User: The target is a hydrophobic surface binding protein A domain-containing protein from Purpureocillium.

Target sequence: MRITLGVFLLAGKVAVADLHTVLALKHIMESTVAYHKSLSEYDGSYAGGISLWRKSASLLKTLKAEASHANASLHERLTPEEDEQLEQEGLDVALSLAREVQAAVDTAISKKPLMEGVPLLGRQIALQYFNNMHKTASHLGSLFGPKVSQKRSEQGQKLIQQVDDEFKRGLQAFRNELPT

Starting binder: SSEEAEELAEEAEDLAEFREAIEEREKHAGEDDRDLIEFAKRFLAEAERDLEESVRAYLAEVSQ

Structure prediction before any mutation:
């Protein structure tokens, strides 16, 4: 599933941000914000937990569709200034996404007692959510890694790694069954 | 990549633990637990199918 980001960067591939990539990021950001809102409103109910899991699966499906669309897009010929503007816009959205992901993971961990109170399903729903979001982060990295310019490669890699680390943090919190 | 393989293995472990939790609950299931266990088994089957698809895609990718 995941494409190794480091291999793309080491191959010297010139990353050029394009409109489809920026639009895909914005769609993922909007979906993440909507999901985070639903998570914040989660009340510990059985039906609510199932709804959250299905939304996380839907988000992953949305990301896969956006990644496929972006890969099929034609690179537009851009002036250096236009190319720079699109890349900066994409990185700004990615930064906002990383912050939203961090907040969503914090919210999920704060809801751990409610999730674990759902008989049988609570813990596993949380684990499947974070597995889906971890896969989402992997696909986001594969979408962005090849398109980040060499001069911004370190910034792009840090953002991708930050998102990945947040979902690993969520997985660890629910796998280890630590007290709240 | 090896990171992908690790992620898939960790998901498989999560689902194996869930399967065990379902089986343990089923040992002591009363009539009130039947709907919960049935739903949990369906949820597990869906999650296992998705994982199998992910593993198949990964193996196809690394075999090229």
């Amino acid at each position: 599933m995941r494409i190794t980001l480091g291999v793309f960067l080491l191959a010297g591939k010139v990353a050029v941000a394009d409109l489809h990539t920026v639009l895909a990021l914005k769609h993922i950001m909007e979906s993440t914000v909507a999901y985070h809102k639903s998570l914040s409103e989660y009340d510990g109910s059985y039906a609510g937990g199932i709804s959250l899991w299905r939304k996380s699966a839907s988000l992953l499906k949305t990301l896969k569709a956006e990644a496929s669309h972006a890969n099929a897009s034609l690179h537009e010929r851009l002036t250096p200034e236009e190319d720079e503007q699109l890349e900066q816009e994409g990185l700004d959205v990615a930064l906002s996404l990383a912050r939203e992901v961090q907040a969503a993971v914090d919210t999920a961990i704060s809801k751990k007692p409610l999730m674990e109170g759902v008989p049988l399903l609570g813990r596993q729903i949380a684990l499947q959510y974070f597995n889906n979001m971890h896969k989402t982060a992997s696909h986001l990295g594969s979408l962005f890694g090849p398109k980040v310019s060499q001069k911004r490669s370190e910034q792009g890699q840090k953002l991708i790694q930050q998102v990945d680390d947040e979902f690993k943090r969520g997985l660890q919190a629910f796998r280890n069954e630590l007290p709240t | 990549s090896s990171e992908e393989a690790e992620e898939l293995a960790e998901e498989a472990e999560d689902l194996a633990e869930f399967r065990e939790a379902i089986e343990e609950r089923e040992k002591h299931a009363g009539e009130d637990d039947r709907d919960l266990i049935e739903f949990a088994k369906r949820f597990l089957a869906e999650a296992e199918r998705d994982l199998e698809e992910s593993v198949r895609a990964y193996l196809a990718e690394v075999s090229q």

Reply: The structures and binding effects that follow, however plausible, are computed rather than measured.

User: Binder E11, in helix 1, rests against target N131 and forms a salt bridge with K135. Is E11→A likely to strengthen binding?

Reply: No, it probably weakens it, so the starting design remains the reference. The variant has no reliable placement on the target, presumably because alanine loses both the charge and the reach.

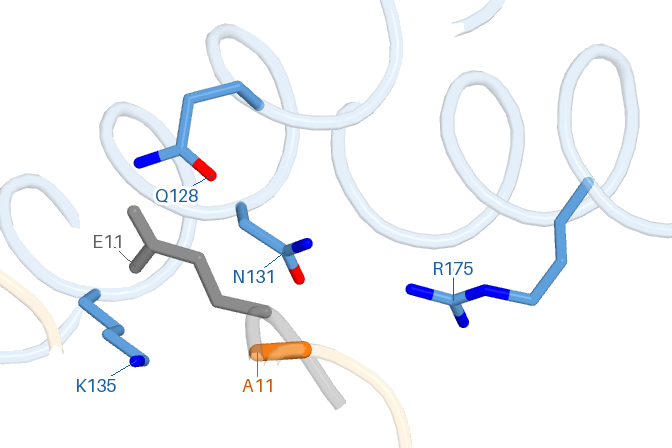
E11→A beside target N131 and K135, with the old side chain gray, the new one orange and target residues blue. The close-ups each come from a single predicted structure, whose polar contacts are dashed; the text counts only contacts that most of the models share.

User: Binder F18, in helix 1, touches target L120, L121 and Q124. Assume F18→L is introduced. Is binding predicted to drop?

Reply: No, it's predicted to stay about level, and F18 stays. Leucine keeps only Q124, but the binder shifts, and new contacts such as binder F43 with target Y129 may compensate.

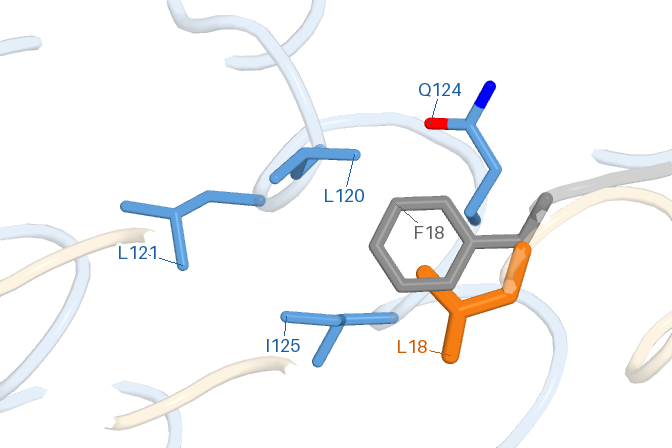
F18→L near target L120, L121, Q124 and I125.

User: Binder R25, late in helix 1, leans on target L120. Tell me whether R25→V gains or loses affinity.

Reply: It loses predicted affinity, and no dependable binding arrangement emerges. Valine branches close to the backbone, which may suit this helical position poorly.

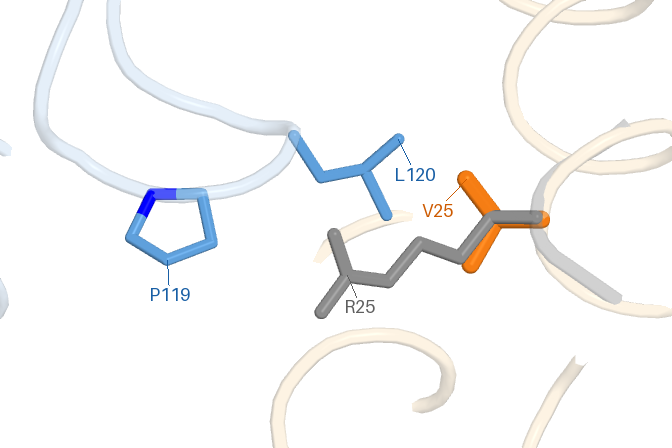
R25→V overlaid on the reference pose, near target P119 and L120.

User: Binder E46, in helix 2, lies against target W53. Is E46→L likely to strengthen binding?

Reply: No, it's probably neutral. The binder shifts and leucine finds no lasting partner, suggesting that the old contact contributes little.

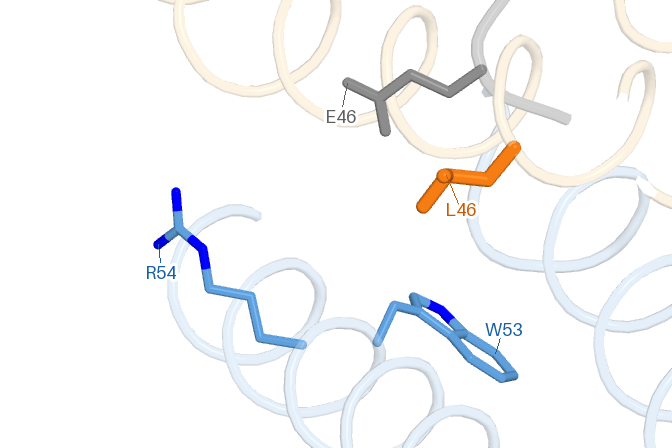
E46→L beside target W53 and R54.

User: Binder A57, in helix 2, has no stable target contact. With A57→W, is binding predicted to drop?

Reply: No, it's predicted to hold roughly steady. The pose moves, but even the large tryptophan ring makes no consistent contact.

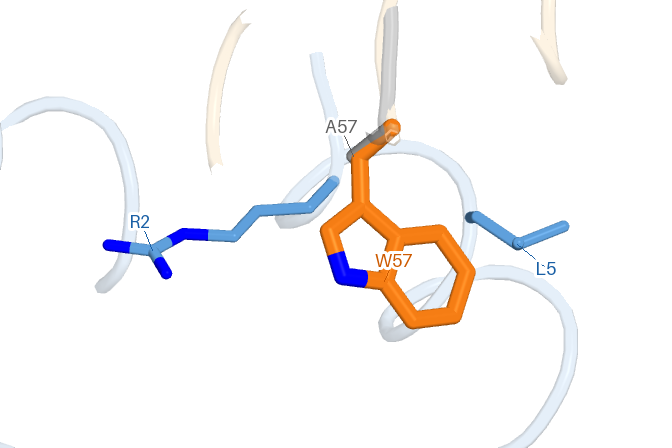
A57→W near target R2 and L5, with the old binder overlaid on the new pose.

User: Binder E61, further along helix 2, also lacks a regular partner. Does E61→W gain or lose affinity?

Reply: Neither; predicted affinity is essentially unchanged. Tryptophan doesn't engage the target either, probably because it lies outside the interface.

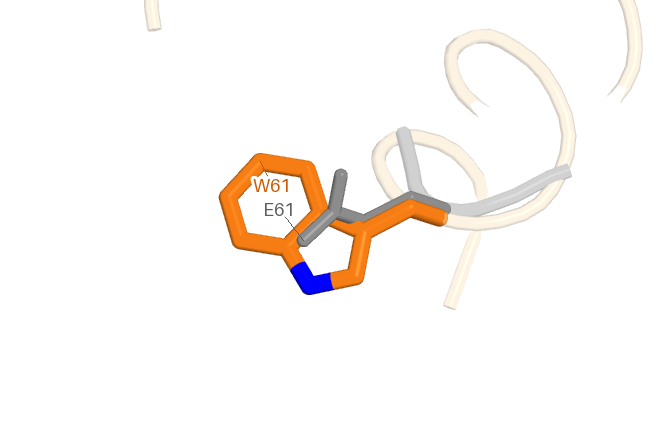
E61→W, with the old binder overlaid on the new pose and no target residue close enough to draw.

User: Binder D14, in helix 1, hydrogen-bonds to target N131 and sits against R175 in a salt bridge. Is D14→W likely to strengthen binding?

Reply: No, it probably weakens it. The variant cannot be placed with confidence, and a bulky neutral ring seems a poor substitute for a small acid beside arginine.

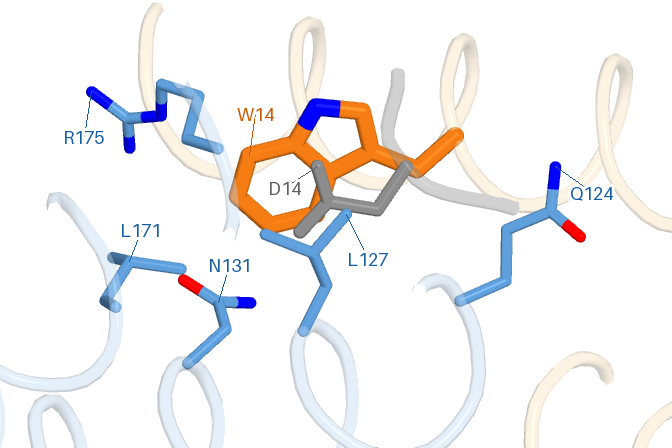
D14→W among target L127, N131, L171 and R175.

User: This step again changes binder D14 and E46, plus two helix 1 residues: L15, which grazes target Q124 and Q128, and E17, which pairs with target R123. Assuming D14→Y/L15→I/E17→K/E46→F, is binding predicted to drop?

Reply: Yes, it's predicted to drop sharply, so the starting design is still the reference. No trustworthy pose remains. Removing the acids facing target R175 and R123 is a plausible cause, though no replacement can be blamed alone.

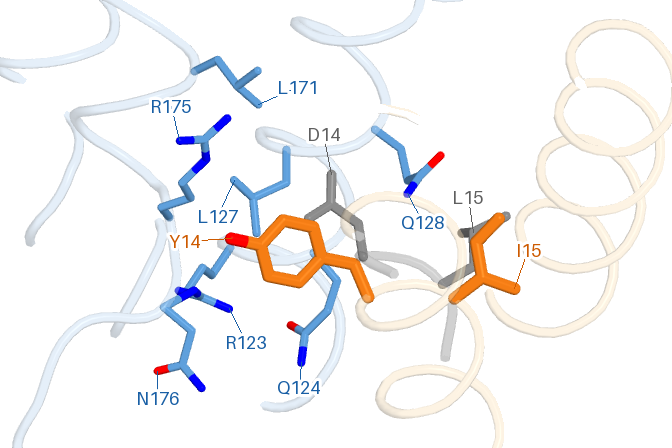
D14→Y/L15→I near target Q124, L127, Q128 and R175.

User: Binder E11 contacts target N131 and K135, while binder A47, in helix 2, brushes target Q128. Binder E13 in helix 1 and D50 in helix 2 have no steady partners. Tell me whether E11→W/E13→R/A47→S/D50→E gains or loses affinity.

Reply: It gains a great deal of predicted affinity and becomes the reference. In a shifted pose, binder W11 hydrogen-bonds to target Q128 and spreads over N131, N132 and K135. Binder S47 meets target Q128, and the longer E50 forms a salt bridge with target K64 and a hydrogen bond with N132. Binder R13 stays unengaged. The broad ring and longer acid may both help, but this step doesn't separate them.

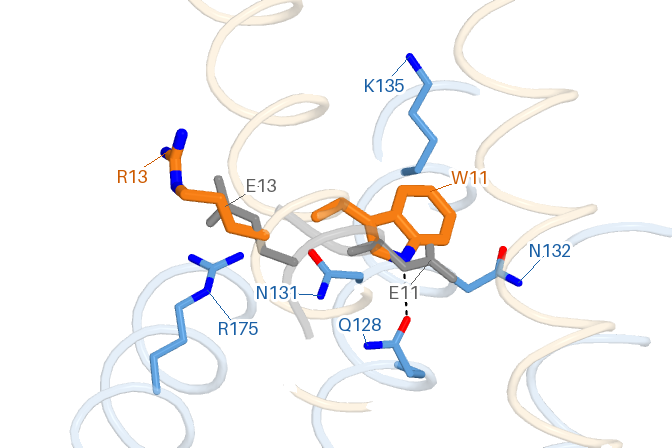
E11→W/E13→R near target Q128, N131, N132 and K135.

User: Alongside those W11 and E50 contacts, binder F18 now touches target L121, Q124, I125 and Q128, and binder F43, in helix 2, touches target I125, Q128 and Y129. Is W11→E/F18→W/F43→P/E50→D likely to strengthen binding?

Reply: No, it probably weakens it greatly. Binder E11 and D50 form salt bridges with target K135 and K64 respectively, but the hydrogen bonds at both positions vanish. Binder W18 loses target L121, and P43 only skims target Q128. Proline may also distort helix 2, though the effects are entangled.

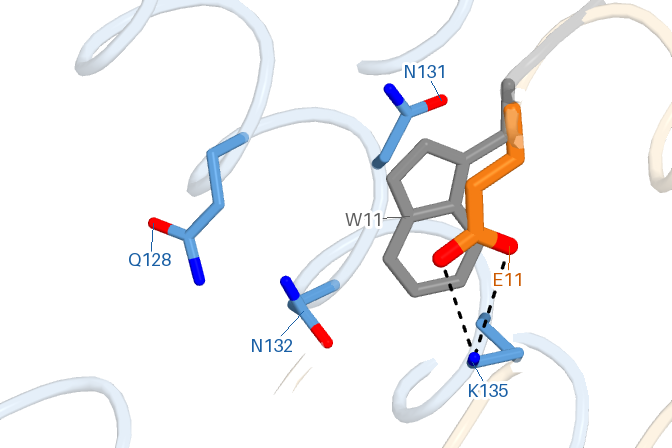
W11→E beside target Q128, N131, N132 and K135.

User: In the reference, binder D14 holds target N131 and R175 and also touches L127. Assume D14→M is introduced. Is binding predicted to drop?

Reply: Yes, it's predicted to fall steeply, leaving no reliable pose. Flexible methionine fails as tryptophan does, which suggests that the missing carboxylate matters, beyond any problem of bulk.

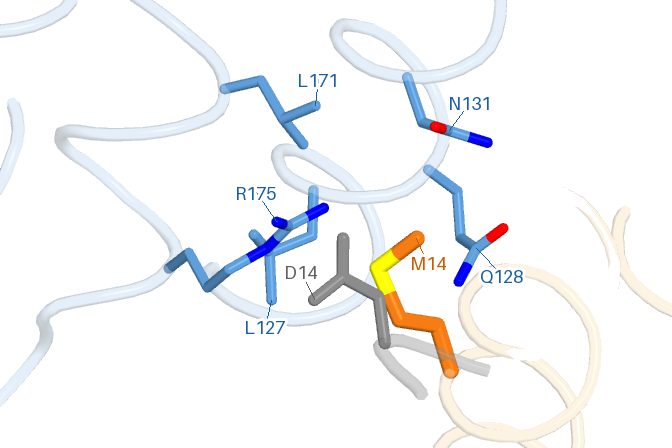
D14→M among target L127, N131 and R175.

User: Binder E7, in helix 1, forms a salt bridge with target K168 but sits near the target's acidic D164. Does E7→Q gain or lose affinity?

Reply: Neither; computed affinity is about the same, and E7 stays. Glutamine rests on target H134. Removing the charge ends both an attraction and a repulsion, which may cancel.

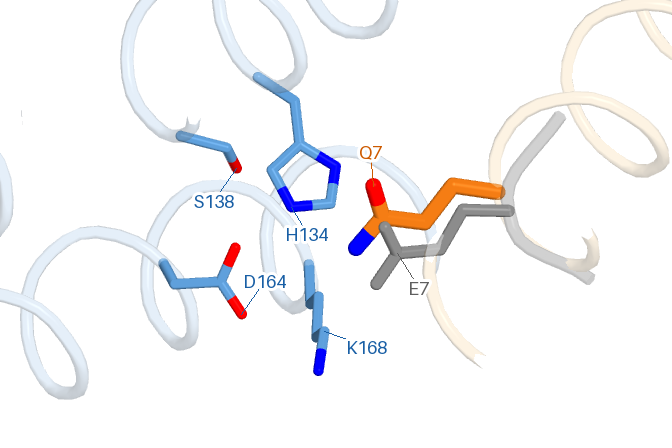
E7→Q near target H134, D164 and K168.

User: Binder F43 lies against target I125, Q128 and Y129. Is F43→L likely to strengthen binding?

Reply: Yes, likely, and this variant becomes the reference. Leucine keeps the same partners. Elsewhere, binder L36 gains target W53, while binder F18 and I22 lose target L121. The smaller hydrophobic side chain may let the helices settle more comfortably, but the contacts alone don't explain the gain.

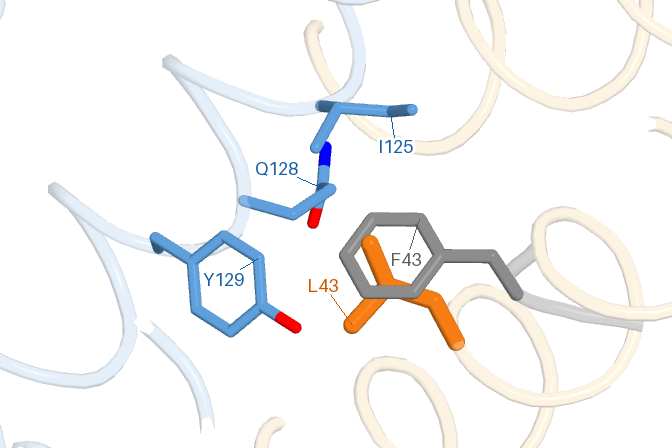
F43→L against target I125, Q128 and Y129.

User: Binder W11 hydrogen-bonds to target Q128 and covers N131, N132 and K135. With W11→Y, is binding predicted to drop?

Reply: Yes, a large drop is predicted. Tyrosine touches target N131 and hydrogen-bonds to N132, but loses Q128 and K135. An aromatic ring alone seems insufficient; tryptophan's wider surface and the placement of its ring NH probably matter.

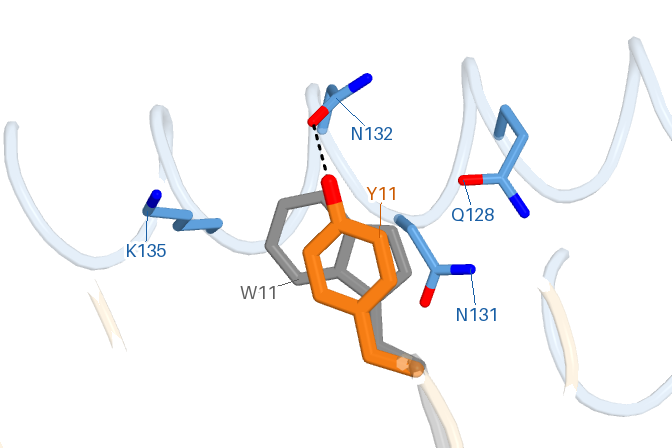
W11→Y beside target Q128, N131, N132 and K135.

User: Binder R25 now rests on target P119. Tell me whether R25→A gains or loses affinity.

Reply: It gains predicted affinity and becomes the reference. Alanine tucks against target L120 and L121, and binder F39 picks up target Y129. A small side chain probably lets this nonpolar loop come closer, and alanine favors a helix in a way that valine does not.

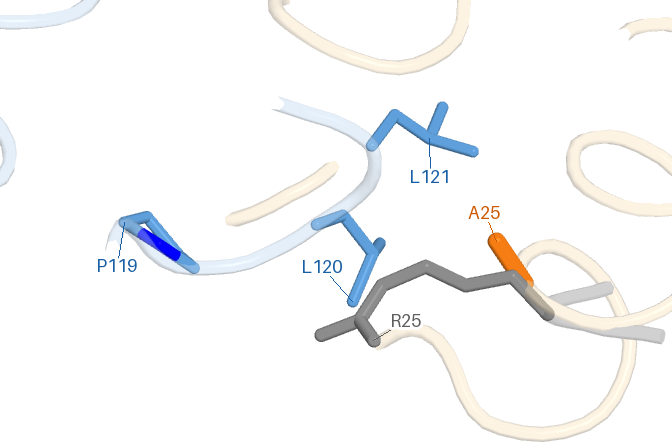
R25→A near target P119, L120 and L121.

User: Binder E3 and E7, early in helix 1, both pair with target K168. Binder A25 touches target L120 and L121, while A29, in the binder's loop, has no lasting contact. Is E3→M/E7→Q/A25→F/A29→G likely to strengthen binding?

Reply: No, it probably weakens it severely. Binder M3, Q7 and G29 have no stable partners, and F25 lies on target W53 and A57 instead of the leucines. Losing both bridges to target K168, adding bulk at binder position 25 and loosening the binder's loop could each contribute.

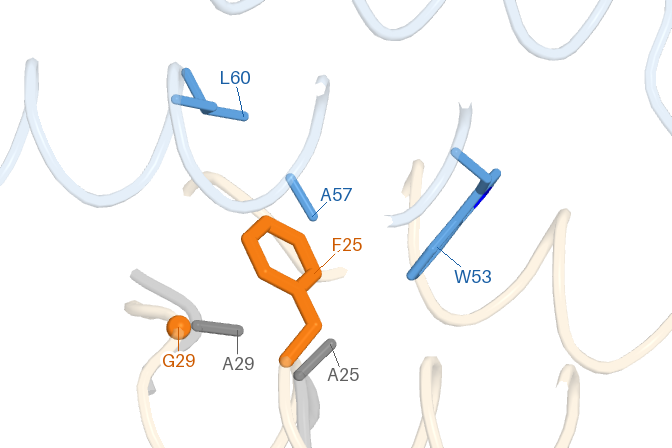
A25→F/A29→G near target W53, A57 and L60, with the old binder overlaid on the new pose.

User: Binder E3 has that salt bridge with target K168. Assume E3→Q is introduced alone. Is binding predicted to drop?

Reply: No, it's predicted to stay about level, so the reference stands. Glutamine only grazes target K168, but binder E7 may be enough to balance that charge.

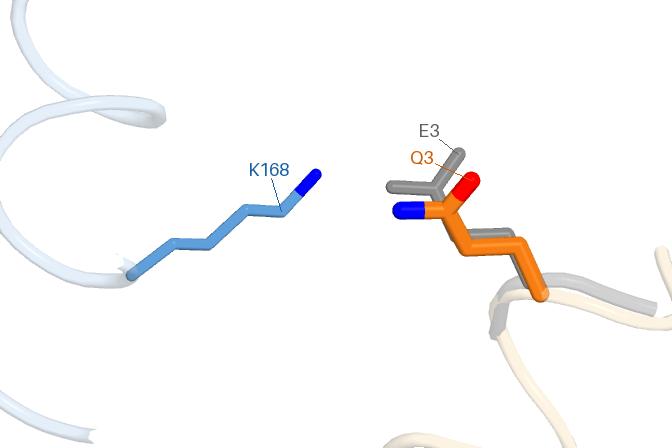
E3→Q beside target K168.

User: Which design comes out best overall?

Reply: The one carrying E11→W/E13→R/R25→A/F43→L/A47→S/D50→E. It is predicted to bind far better than the start, with a confidently modelled interface.

Final binder: SSEEAEELAEWARDLAEFREAIEEAEKHAGEDDRDLIEFAKRLLAESERELEESVRAYLAEVSQ

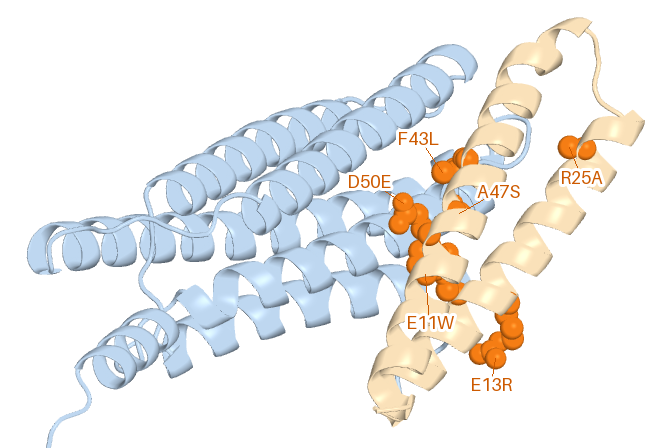
The final complex, with the target pale blue, the binder pale orange and side chains that differ from the start as orange spheres.

User: What does this target want from a binder?

Reply: The predictions favor two anchors on binder helix 1: tryptophan at 11, spanning target Q128, N131, N132 and K135, and aspartate at 14, holding target N131 and R175. They also favor compact nonpolar side chains, with alanine at binder position 25 against target L120 and L121, and leucine at 43 against target I125 and Y129.

Acids around this core meet the target's positive charges: binder E17 pairs with target R123, and binder E50 with target K64 and K135. Binder S47 adds a hydrogen bond to target N132. None of these three is tested alone.

The predictions argue against hydrophobic replacements at binder position 14, smaller side chains in place of W11, and valine at 25. Proline at 43, phenylalanine at 25 and removing both acids near target K168 are suspect, though seen only in combinations. Tryptophan at binder position 57 or 61 brings no expected benefit.